Antibody mutants against a DUF3127 protein

The target is a DUF3127 domain-containing protein from the Chryseobacterium group, and the sequence shown may cover only one domain. The binder is an antibody Fv, modelled against a site made of strands, loops and a short stretch of helix.

Target sequence: MKLKATIVDETSPDHNSVIVSFEGDKNKKHFEIKCDFNPYVHKMRKWDSWEFSITWDSEIYTDKKTGEKSYFTYLICQRAVEINSPYGKKD

Starting antibody: VH: QVQLVQSGAEVKKPGSSVKVSCKASGGSFSDDEYSWVRQAPGQGLEYLGMIYPSNSVTKYNEKFKGRVTITADKSTSTAYMELSSLRSEDTAVYYCARGKETLYGNSPMIYWGQGTMVTVSS VL: DVVMTQSPLSLPVTLGQPASISCRSSQSLRFSKRNNYLYWFQQRPGQSPRRLIYKGSNRDSGVPDRFSGSGSGTDFTLKISRVEAEDVGVYYCMQNNGGGATFGQGTKLEIK

This is the structural model for those sequences.
Amino acid sequence: MKLKATIVDETSPDHNSVIVSFEGDKNKKHFEIKCDFNPYVHKMRKWDSWEFSITWDSEIYTDKKTGEKSYFTYLICQRAVEINSPYGKKD
Amino acid sequence: QVQLVQSGAEVKKPGSSVKVSCKASGGSFSDDEYSWVRQAPGQGLEYLGMIYPSNSVTKYNEKFKGRVTITADKSTSTAYMELSSLRSEDTAVYYCARGKETLYGNSPMIYWGQGTMVTVSS
Amino acid sequence: DVVMTQSPLSLPVTLGQPASISCRSSQSLRFSKRNNYLYWFQQRPGQSPRRLIYKGSNRDSGVPDRFSGSGSGTDFTLKISRVEAEDVGVYYCMQNNGGGATFGQGTKLEIK
Repeated sequence: MKLKATIVDETSPDHNSVIVSFEGDKNKKHFEIKCDFNPYVHKMRKWDSWEFSITWDSEIYTDKKTGEKSYFTYLICQRAVEINSPYGKKD
Repeated sequence: QVQLVQSGAEVKKPGSSVKVSCKASGGSFSDDEYSWVRQAPGQGLEYLGMIYPSNSVTKYNEKFKGRVTITADKSTSTAYMELSSLRSEDTAVYYCARGKETLYGNSPMIYWGQGTMVTVSS
Repeated sequence: DVVMTQSPLSLPVTLGQPASISCRSSQSLRFSKRNNYLYWFQQRPGQSPRRLIYKGSNRDSGVPDRFSGSGSGTDFTLKISRVEAEDVGVYYCMQNNGGGATFGQGTKLEIK
């Protein structure tokens, strides 16, 4: 699924994720997208607009003390394509 | 054919610096990532850091307390690693390794140089 | 601070028999269901390292099919279905989850 989003937090050299708000979200919710590349290395900057090819992943965590299960949903980036930058052309 | 050719062996005194070169041929130098890894005699592999020459972004292993500087020269397709304030425990073979960093995946350390022996002795 | 722990550190194997090397990470390396930030390298005596397996289970080009990687999250295994004389060397696992790479201690494979 291809979704347009705005980067809403600074990317970091220390991990492969980006925080975005999706186009059309009136409530401007923030979502983490996990990448198989480093967004910081590609100069993906806060307020830039990108299109992400997204799939979903899940993990189940079982609390060893209580036996309760927690379900975590992850957004996984397969590919990213730049749409716009409010700063104009990159260096 | 991707090849990585490193500079020759060096003998250094404690407190000095060494700069090892890694010349790439084949493929696209500026669009790949270059990592540096060392191996002390009889020991395992230790990561030092990397550079993405396209935009000069670097990452470093903090264990080296800022003694490592990694650079690249796109005009000569050469990556460099400089280690300062040398100690005897820095005696090792230093490797460069070439990987891919793209907007649809990272693949580190696909190709390796032949290694450069650096000996630090008084 | 991701710690990579290999076992065994020394692995004598009879020629033609299987070998198995374990690698454990202090943090989950899962990127997705099939792909993990986990890599396997072989270093033959006197040679540079060679990558064998990427993203946990994918063989690199030119790597014999007797080598296989498996596991997910924190526990990973490299298997050699039938050990050959050319397989002598040291095997390293490595994580690279974006914050920098960390290698295991290495496993020395020797023929009995």

Antibody residues carry the prefix H: or L: for the heavy or light chain, and unprefixed residues belong to the target. Numbering is sequential along each chain. The site runs from strand residue K34 through loop residues C35, D36 and F37 to helical Y40, V41 and H42. It also includes W50, D57, I76, R79 and A80 in strands, and P13, D14 and N16 in a loop.

All structures and binding effects here are computed predictions that only experiments could confirm. Each mutant is built on, and compared with, the best design so far, called the baseline.

Mutant 1. H:L103Q with L:G99K ranks far lower than the starting antibody, which remains the baseline. H:L103, in CDR-H3, rests against F37, H42 and W50 and makes a backbone hydrogen bond with A80, while L:G99 in CDR-L3 only grazes D14. Polar glutamine may suit that aromatic patch poorly, but the mutant cannot be placed reliably, and either mutation could be responsible.

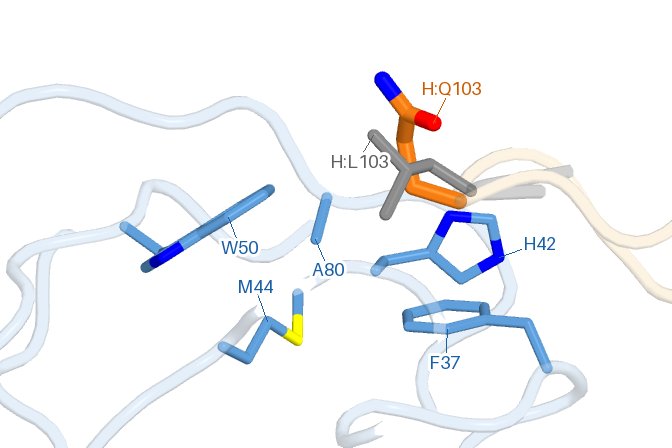
H:L103Q near F37, H42, M44, W50 and A80, with the old side chain gray, the new one orange and target residues blue. Each close-up shows one of several predicted models, with close polar atoms joined by dashes; some don't hold up in repeat predictions, and the text doesn't count them.

Mutant 2. With H:N106K and L:K33N, predicted affinity is about the same, and neither mutation is kept. H:K106 in CDR-H3 preserves the backbone-to-backbone hydrogen bond with D36 and adds packing against F37. In CDR-L1, L:N33 still bonds to D57 through its backbone. Main-chain bonds can survive a change of side chain, which probably explains the tolerance.

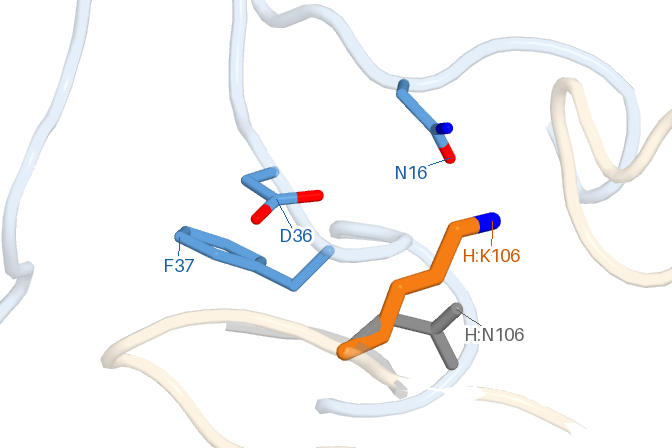
H:N106K beside N16, D36 and F37.

Mutant 3. Combining H:N55W and H:T102K makes the modelled interface deteriorate sharply. In the baseline, H:N55 of CDR-H2 hydrogen-bonds to the V41 backbone and lies against K43, while H:T102 brushes F37 and H42. Both replacements are larger and might crowd the helix, but without a trustworthy model of the complex that remains a guess.

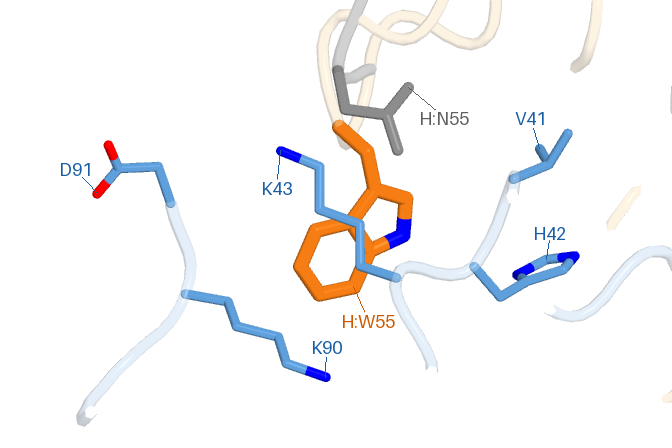
H:N55W with V41, H42 and K43.

Mutant 4. L:F31E and L:N97Y together make predicted affinity fall steeply. The L:F31 ring in CDR-L1 lies across K34, C35, D36 and I76, whereas L:N97 hardly reaches N16. Glutamate puts a charge where a nonpolar ring sat, close to acidic D36. That is a plausible cost, although the new binding geometry is uncertain and the tyrosine may contribute.

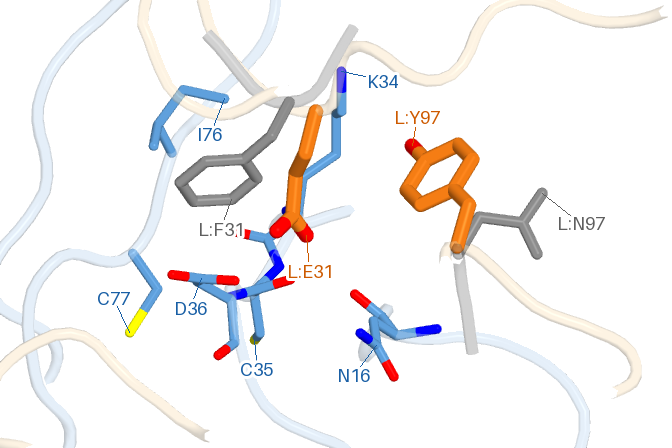
L:F31E and L:N97Y, overlaid on the baseline pose, with N16, K34, C35, D36 and I76.

Mutant 5. The pair H:N55Y and H:E101Y ranks lower. H:E101 in CDR-H3 packs against F37, V41 and H42 and hydrogen-bonds to H42 and the N38 backbone, while H:N55 bonds to the V41 backbone. Bulky rings may be unable to reproduce these polar contacts around the helix, though the prediction does not settle where they go.

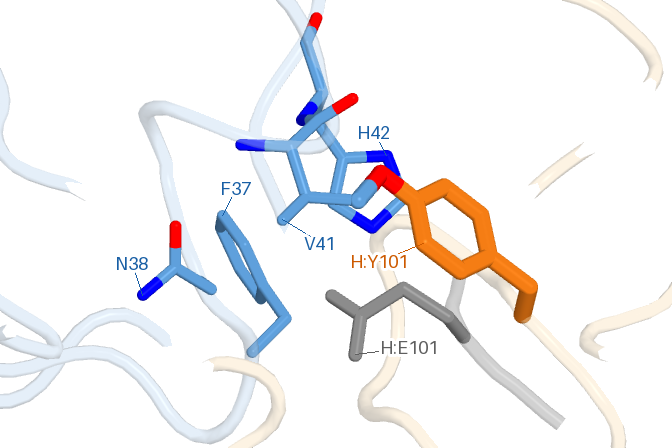
H:E101Y among F37, N38, V41 and H42.

Mutant 6. With L:R30S and L:G99E, the modelled interface deteriorates badly. L:R30 forms a salt bridge with D57, bonds to the S58 backbone and leans on E59. Serine has neither that reach nor that charge, and L:E99 would add an acid near D14. Either could hurt, and there is no dependable structure to decide between them.

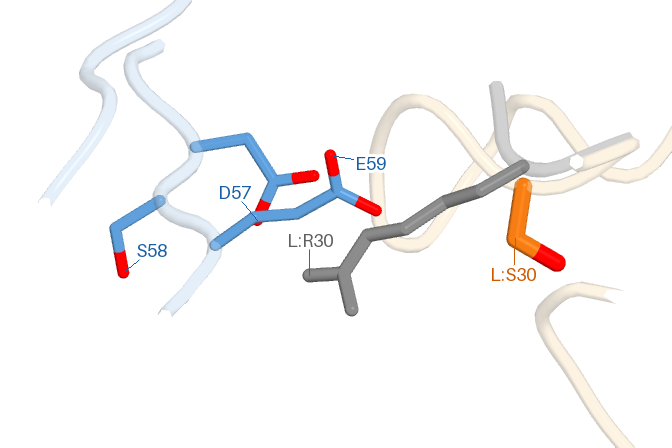
L:R30S, overlaid on the baseline pose, with D57, S58 and E59.

Mutant 7. H:L103Y plus L:K33N ranks far lower. The new contacts cannot be assigned with confidence, but L:K33N is tolerated in mutant 2, so suspicion falls on H:L103Y. The patch formed by F37, H42 and W50 may select for leucine's shape as well as its nonpolar character, which would fit both this result and mutant 1.

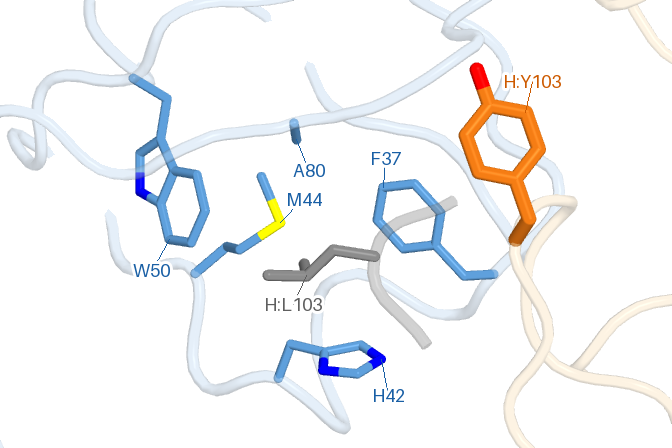
H:L103Y, overlaid on the baseline pose, with F37, H42, M44, W50 and A80.

Mutant 8. L:R30K and L:N97D leave the ranking essentially unchanged, so the starting antibody is still the baseline. Lysine keeps the positive charge but only skims D57, and L:D97 stays marginal at N16. Elsewhere, H:N55 loses its packing with K43, as does H:K59 with P13. The contacts do not explain why these losses cost so little.

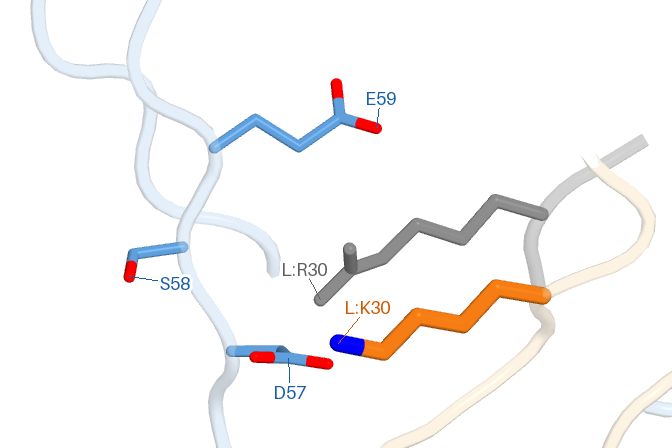
L:R30K next to D57, S58 and E59.

Mutant 9. With H:E101D and H:Y104E, predicted affinity rises, and this mutant becomes the baseline. The shorter H:D101 retains the hydrogen bond and packing with H42 but gives up F37, N38 and V41. H:E104 lies against R79 as tyrosine did and adds a salt bridge to it. Charge pairing is an appealing explanation, but the two mutations are not tested separately.

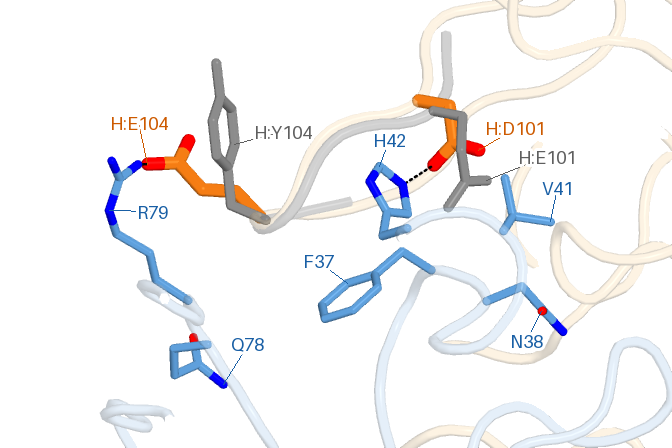
H:E101D and H:Y104E with F37, N38, V41, H42, Q78 and R79.

Mutant 10. Adding H:T102F and L:F31Y gives a mutant that ranks far lower. L:F31 sits against K34, C35, D36 and I76, where even an extra hydroxyl might be hard to accommodate. Equally, H:F102 puts a large ring where threonine only just meets F37 and H42. The predicted complex is too uncertain to distinguish these possibilities.

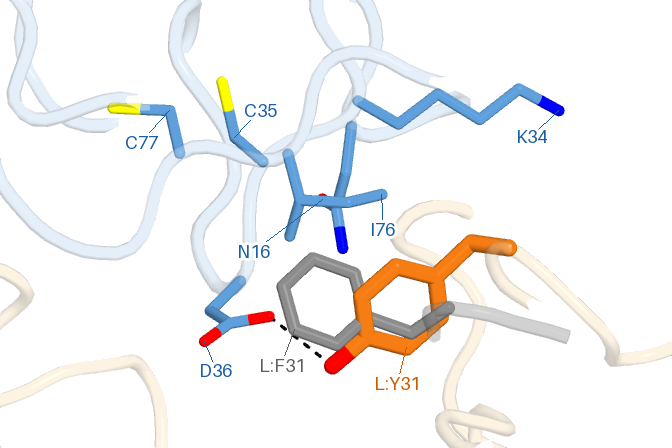
L:F31Y near N16, K34, C35, D36 and I76.

Mutant 11. H:E104Y with L:Y37H improves the modelled interface, and both are carried forward. Restoring H:Y104 gives up the R79 salt bridge but keeps the packing. L:Y37 had touched N16 and bonded to the C35 backbone, whereas the smaller L:H37 hydrogen-bonds to D36. H:D101 also trades its H42 packing for contact with F37 and further hydrogen bonds to N38 and H42. These gains may outweigh the lost salt bridge.

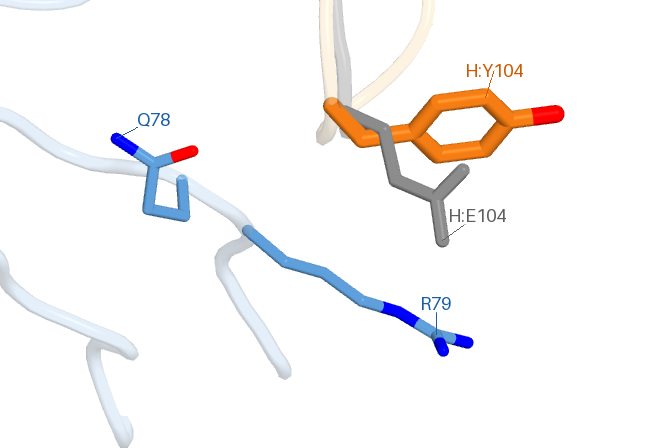
H:E104Y beside Q78 and R79.

Mutant 12. When H:N106S accompanies the reversion L:H37Y, predicted affinity falls. Serine keeps the backbone bond with D36 and adds another hydrogen bond to it. However, L:Y37 makes only glancing contact with C35 and D36, L:N35 loses its own bond to D36, and H:L103 stops packing against A80. The light chain's hold on D36 may matter more than what serine supplies.

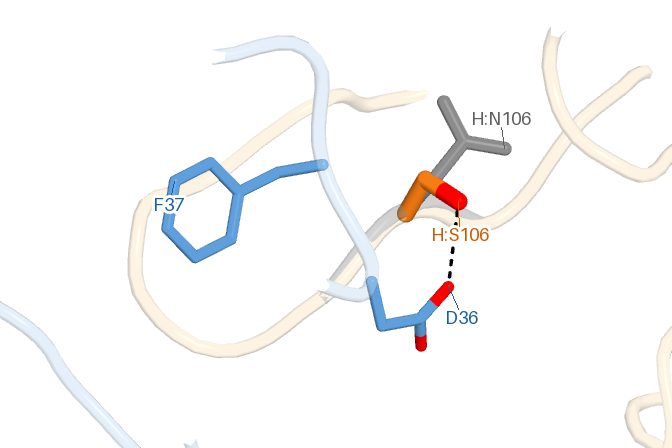
H:N106S with D36 and F37.

Mutant 13. H:N106T and L:S32T together rank far lower. The backbone bond from H:106 to D36 persists, and L:T32 settles against I76, where serine had only brushed D57. H:D101 loses its bond to the N38 backbone. Threonine branches close to the main chain and could strain either loop, but these modest contact changes do not account for so large a drop.

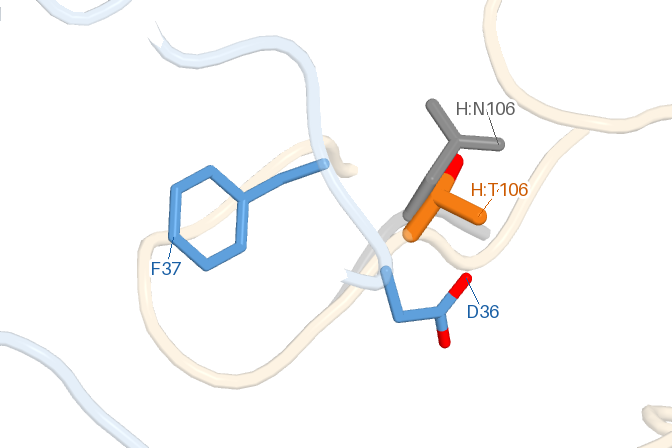
H:N106T next to D36 and F37.

Mutant 14. With L:F31E and L:S32M, the modelled interface deteriorates severely, leaving mutant 11 as the baseline. The ring that covers K34, C35, D36 and I76 is removed, and no reliable binding arrangement emerges. Methionine's share is unknown, but the agreement with mutants 4 and 10 suggests that this surface prefers phenylalanine.

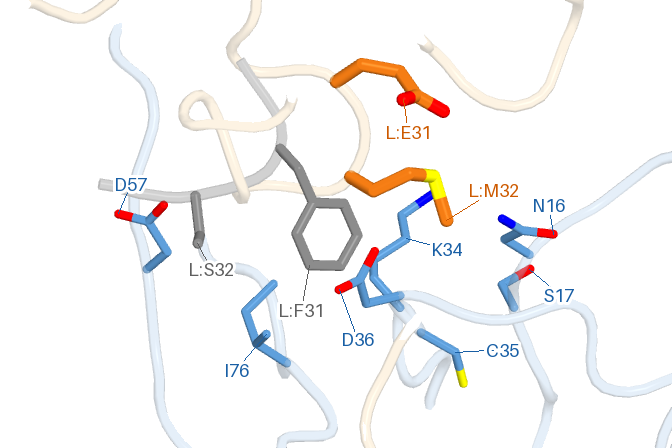
L:F31E and L:S32M among K34, C35, D36, D57 and I76.

Mutant 15. H:D101T combined with H:Y104E ranks higher and becomes the baseline. Threonine hydrogen-bonds to H42 and packs against it, dropping aspartate's contacts with F37 and N38, while H:E104 restores the R79 salt bridge. H:N55 gains a bond to the Y40 backbone, and H:N106 now meets F37. A charge at H:101 therefore seems unnecessary, although the gain belongs to the pair.

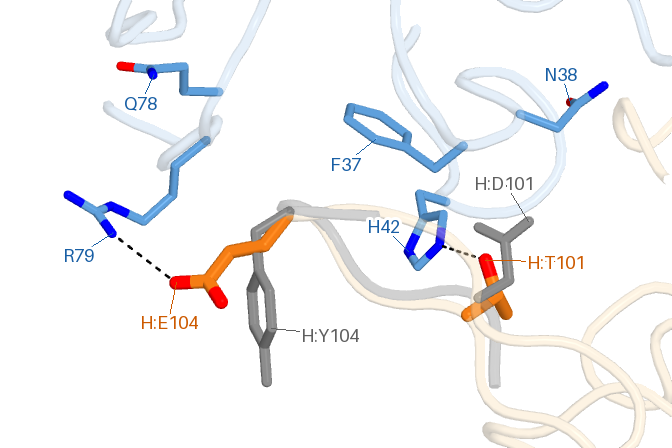
H:D101T and H:Y104E with F37, N38, H42, Q78 and R79.

Mutant 16. After H:G105H and L:K55R, predicted affinity holds roughly steady, and the baseline is retained. H:H105 hydrogen-bonds to D36, which glycine scarcely reached, and the H:T102 backbone gains a bond to H42. In CDR-L2, however, L:R55 loses the salt bridge that lysine made with D36. The gains and the loss may cancel.

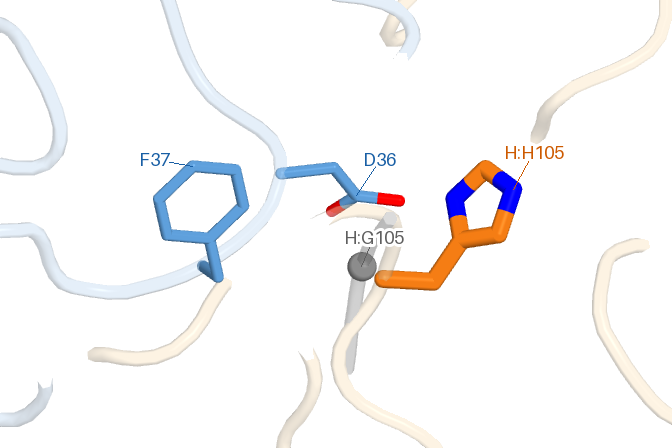
H:G105H beside D36 and F37.

Mutant 17. H:V57A and L:R30K make predicted affinity fall. Valine in CDR-H2 spans P13, Y40 and V41, and arginine pairs with D57, but neither replacement keeps a consistent contact. The bonds from H:N55 to the Y40 backbone and H:K59 to the P13 backbone also disappear. Since mutant 8 tolerates L:R30K, the loss of valine's bulk is the likelier cause, though that comparison involves another baseline and partner mutation.

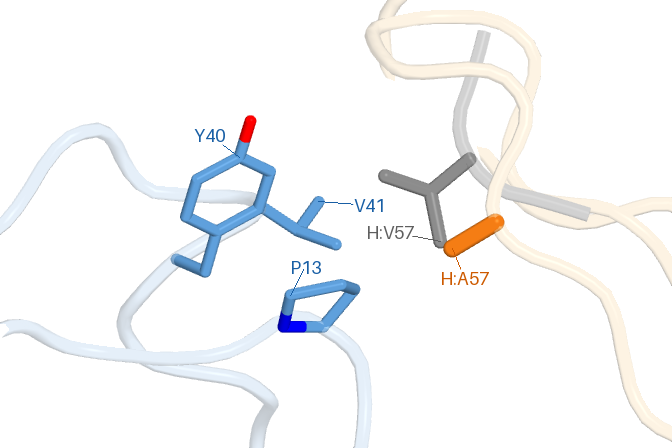
H:V57A near P13, Y40 and V41.

Mutant 18. H:T101Y with L:H37Y ranks far lower and is not kept. H:Y101 lies against V41 and H42 without threonine's hydrogen bond, and the CDR-H2 contacts rearrange, with H:V57 leaving P13. L:Y37 bonds to the C35 backbone instead of D36, and L:N35 also releases D36. Both changes may contribute, echoing mutants 5 and 12.

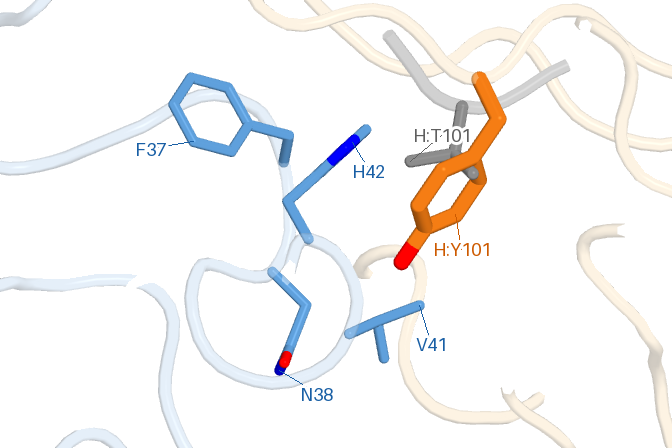
H:T101Y with F37, N38, V41 and H42.

The best design overall is mutant 15, which differs from the start by H:E101T, H:Y104E and L:Y37H. It ranks far higher than the starting antibody, and its interface is predicted with confidence.

Final antibody: VH: QVQLVQSGAEVKKPGSSVKVSCKASGGSFSDDEYSWVRQAPGQGLEYLGMIYPSNSVTKYNEKFKGRVTITADKSTSTAYMELSSLRSEDTAVYYCARGKTTLEGNSPMIYWGQGTMVTVSS VL: DVVMTQSPLSLPVTLGQPASISCRSSQSLRFSKRNNHLYWFQQRPGQSPRRLIYKGSNRDSGVPDRFSGSGSGTDFTLKISRVEAEDVGVYYCMQNNGGGATFGQGTKLEIK

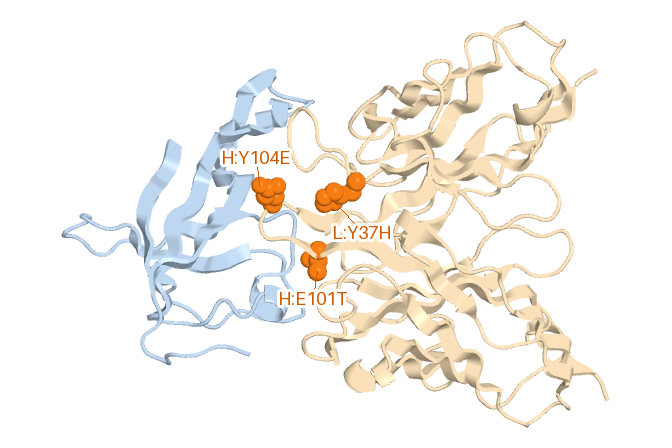
The whole final complex, with the target pale blue, the antibody pale orange and side chains that differ from the start as orange spheres.

Because every mutant changes two positions, single-residue preferences are inferences. In CDR-H3, the predictions favor leucine at H:103 against F37, H42, W50 and A80, and a small hydrogen-bonding residue at H:101 facing H42. Glutamate at H:104 complements R79, although tyrosine is also workable. H:106 holds D36 through its backbone, and in CDR-H2, H:Y52 and H:V57 provide packing at the helix alongside polar H:N55.

In the light chain, the predictions favor phenylalanine at L:31 over K34, C35, D36 and I76, with L:N35, L:H37 and L:K55 giving D36 polar and positively charged partners. L:R30 pairs with D57, though that salt bridge appears dispensable in one mutant.

The changes to avoid, on this computed evidence, are replacing H:L103 or L:F31, putting aromatic rings at H:55 or H:101, enlarging H:T102, charging L:G99, trimming H:V57 and returning L:H37 to tyrosine. Even conservative pairs such as H:N106T with L:S32T can sharply lower predicted affinity. Overall, the models favor closely fitting nonpolar side chains flanked by well-placed polar partners for D36, H42 and R79.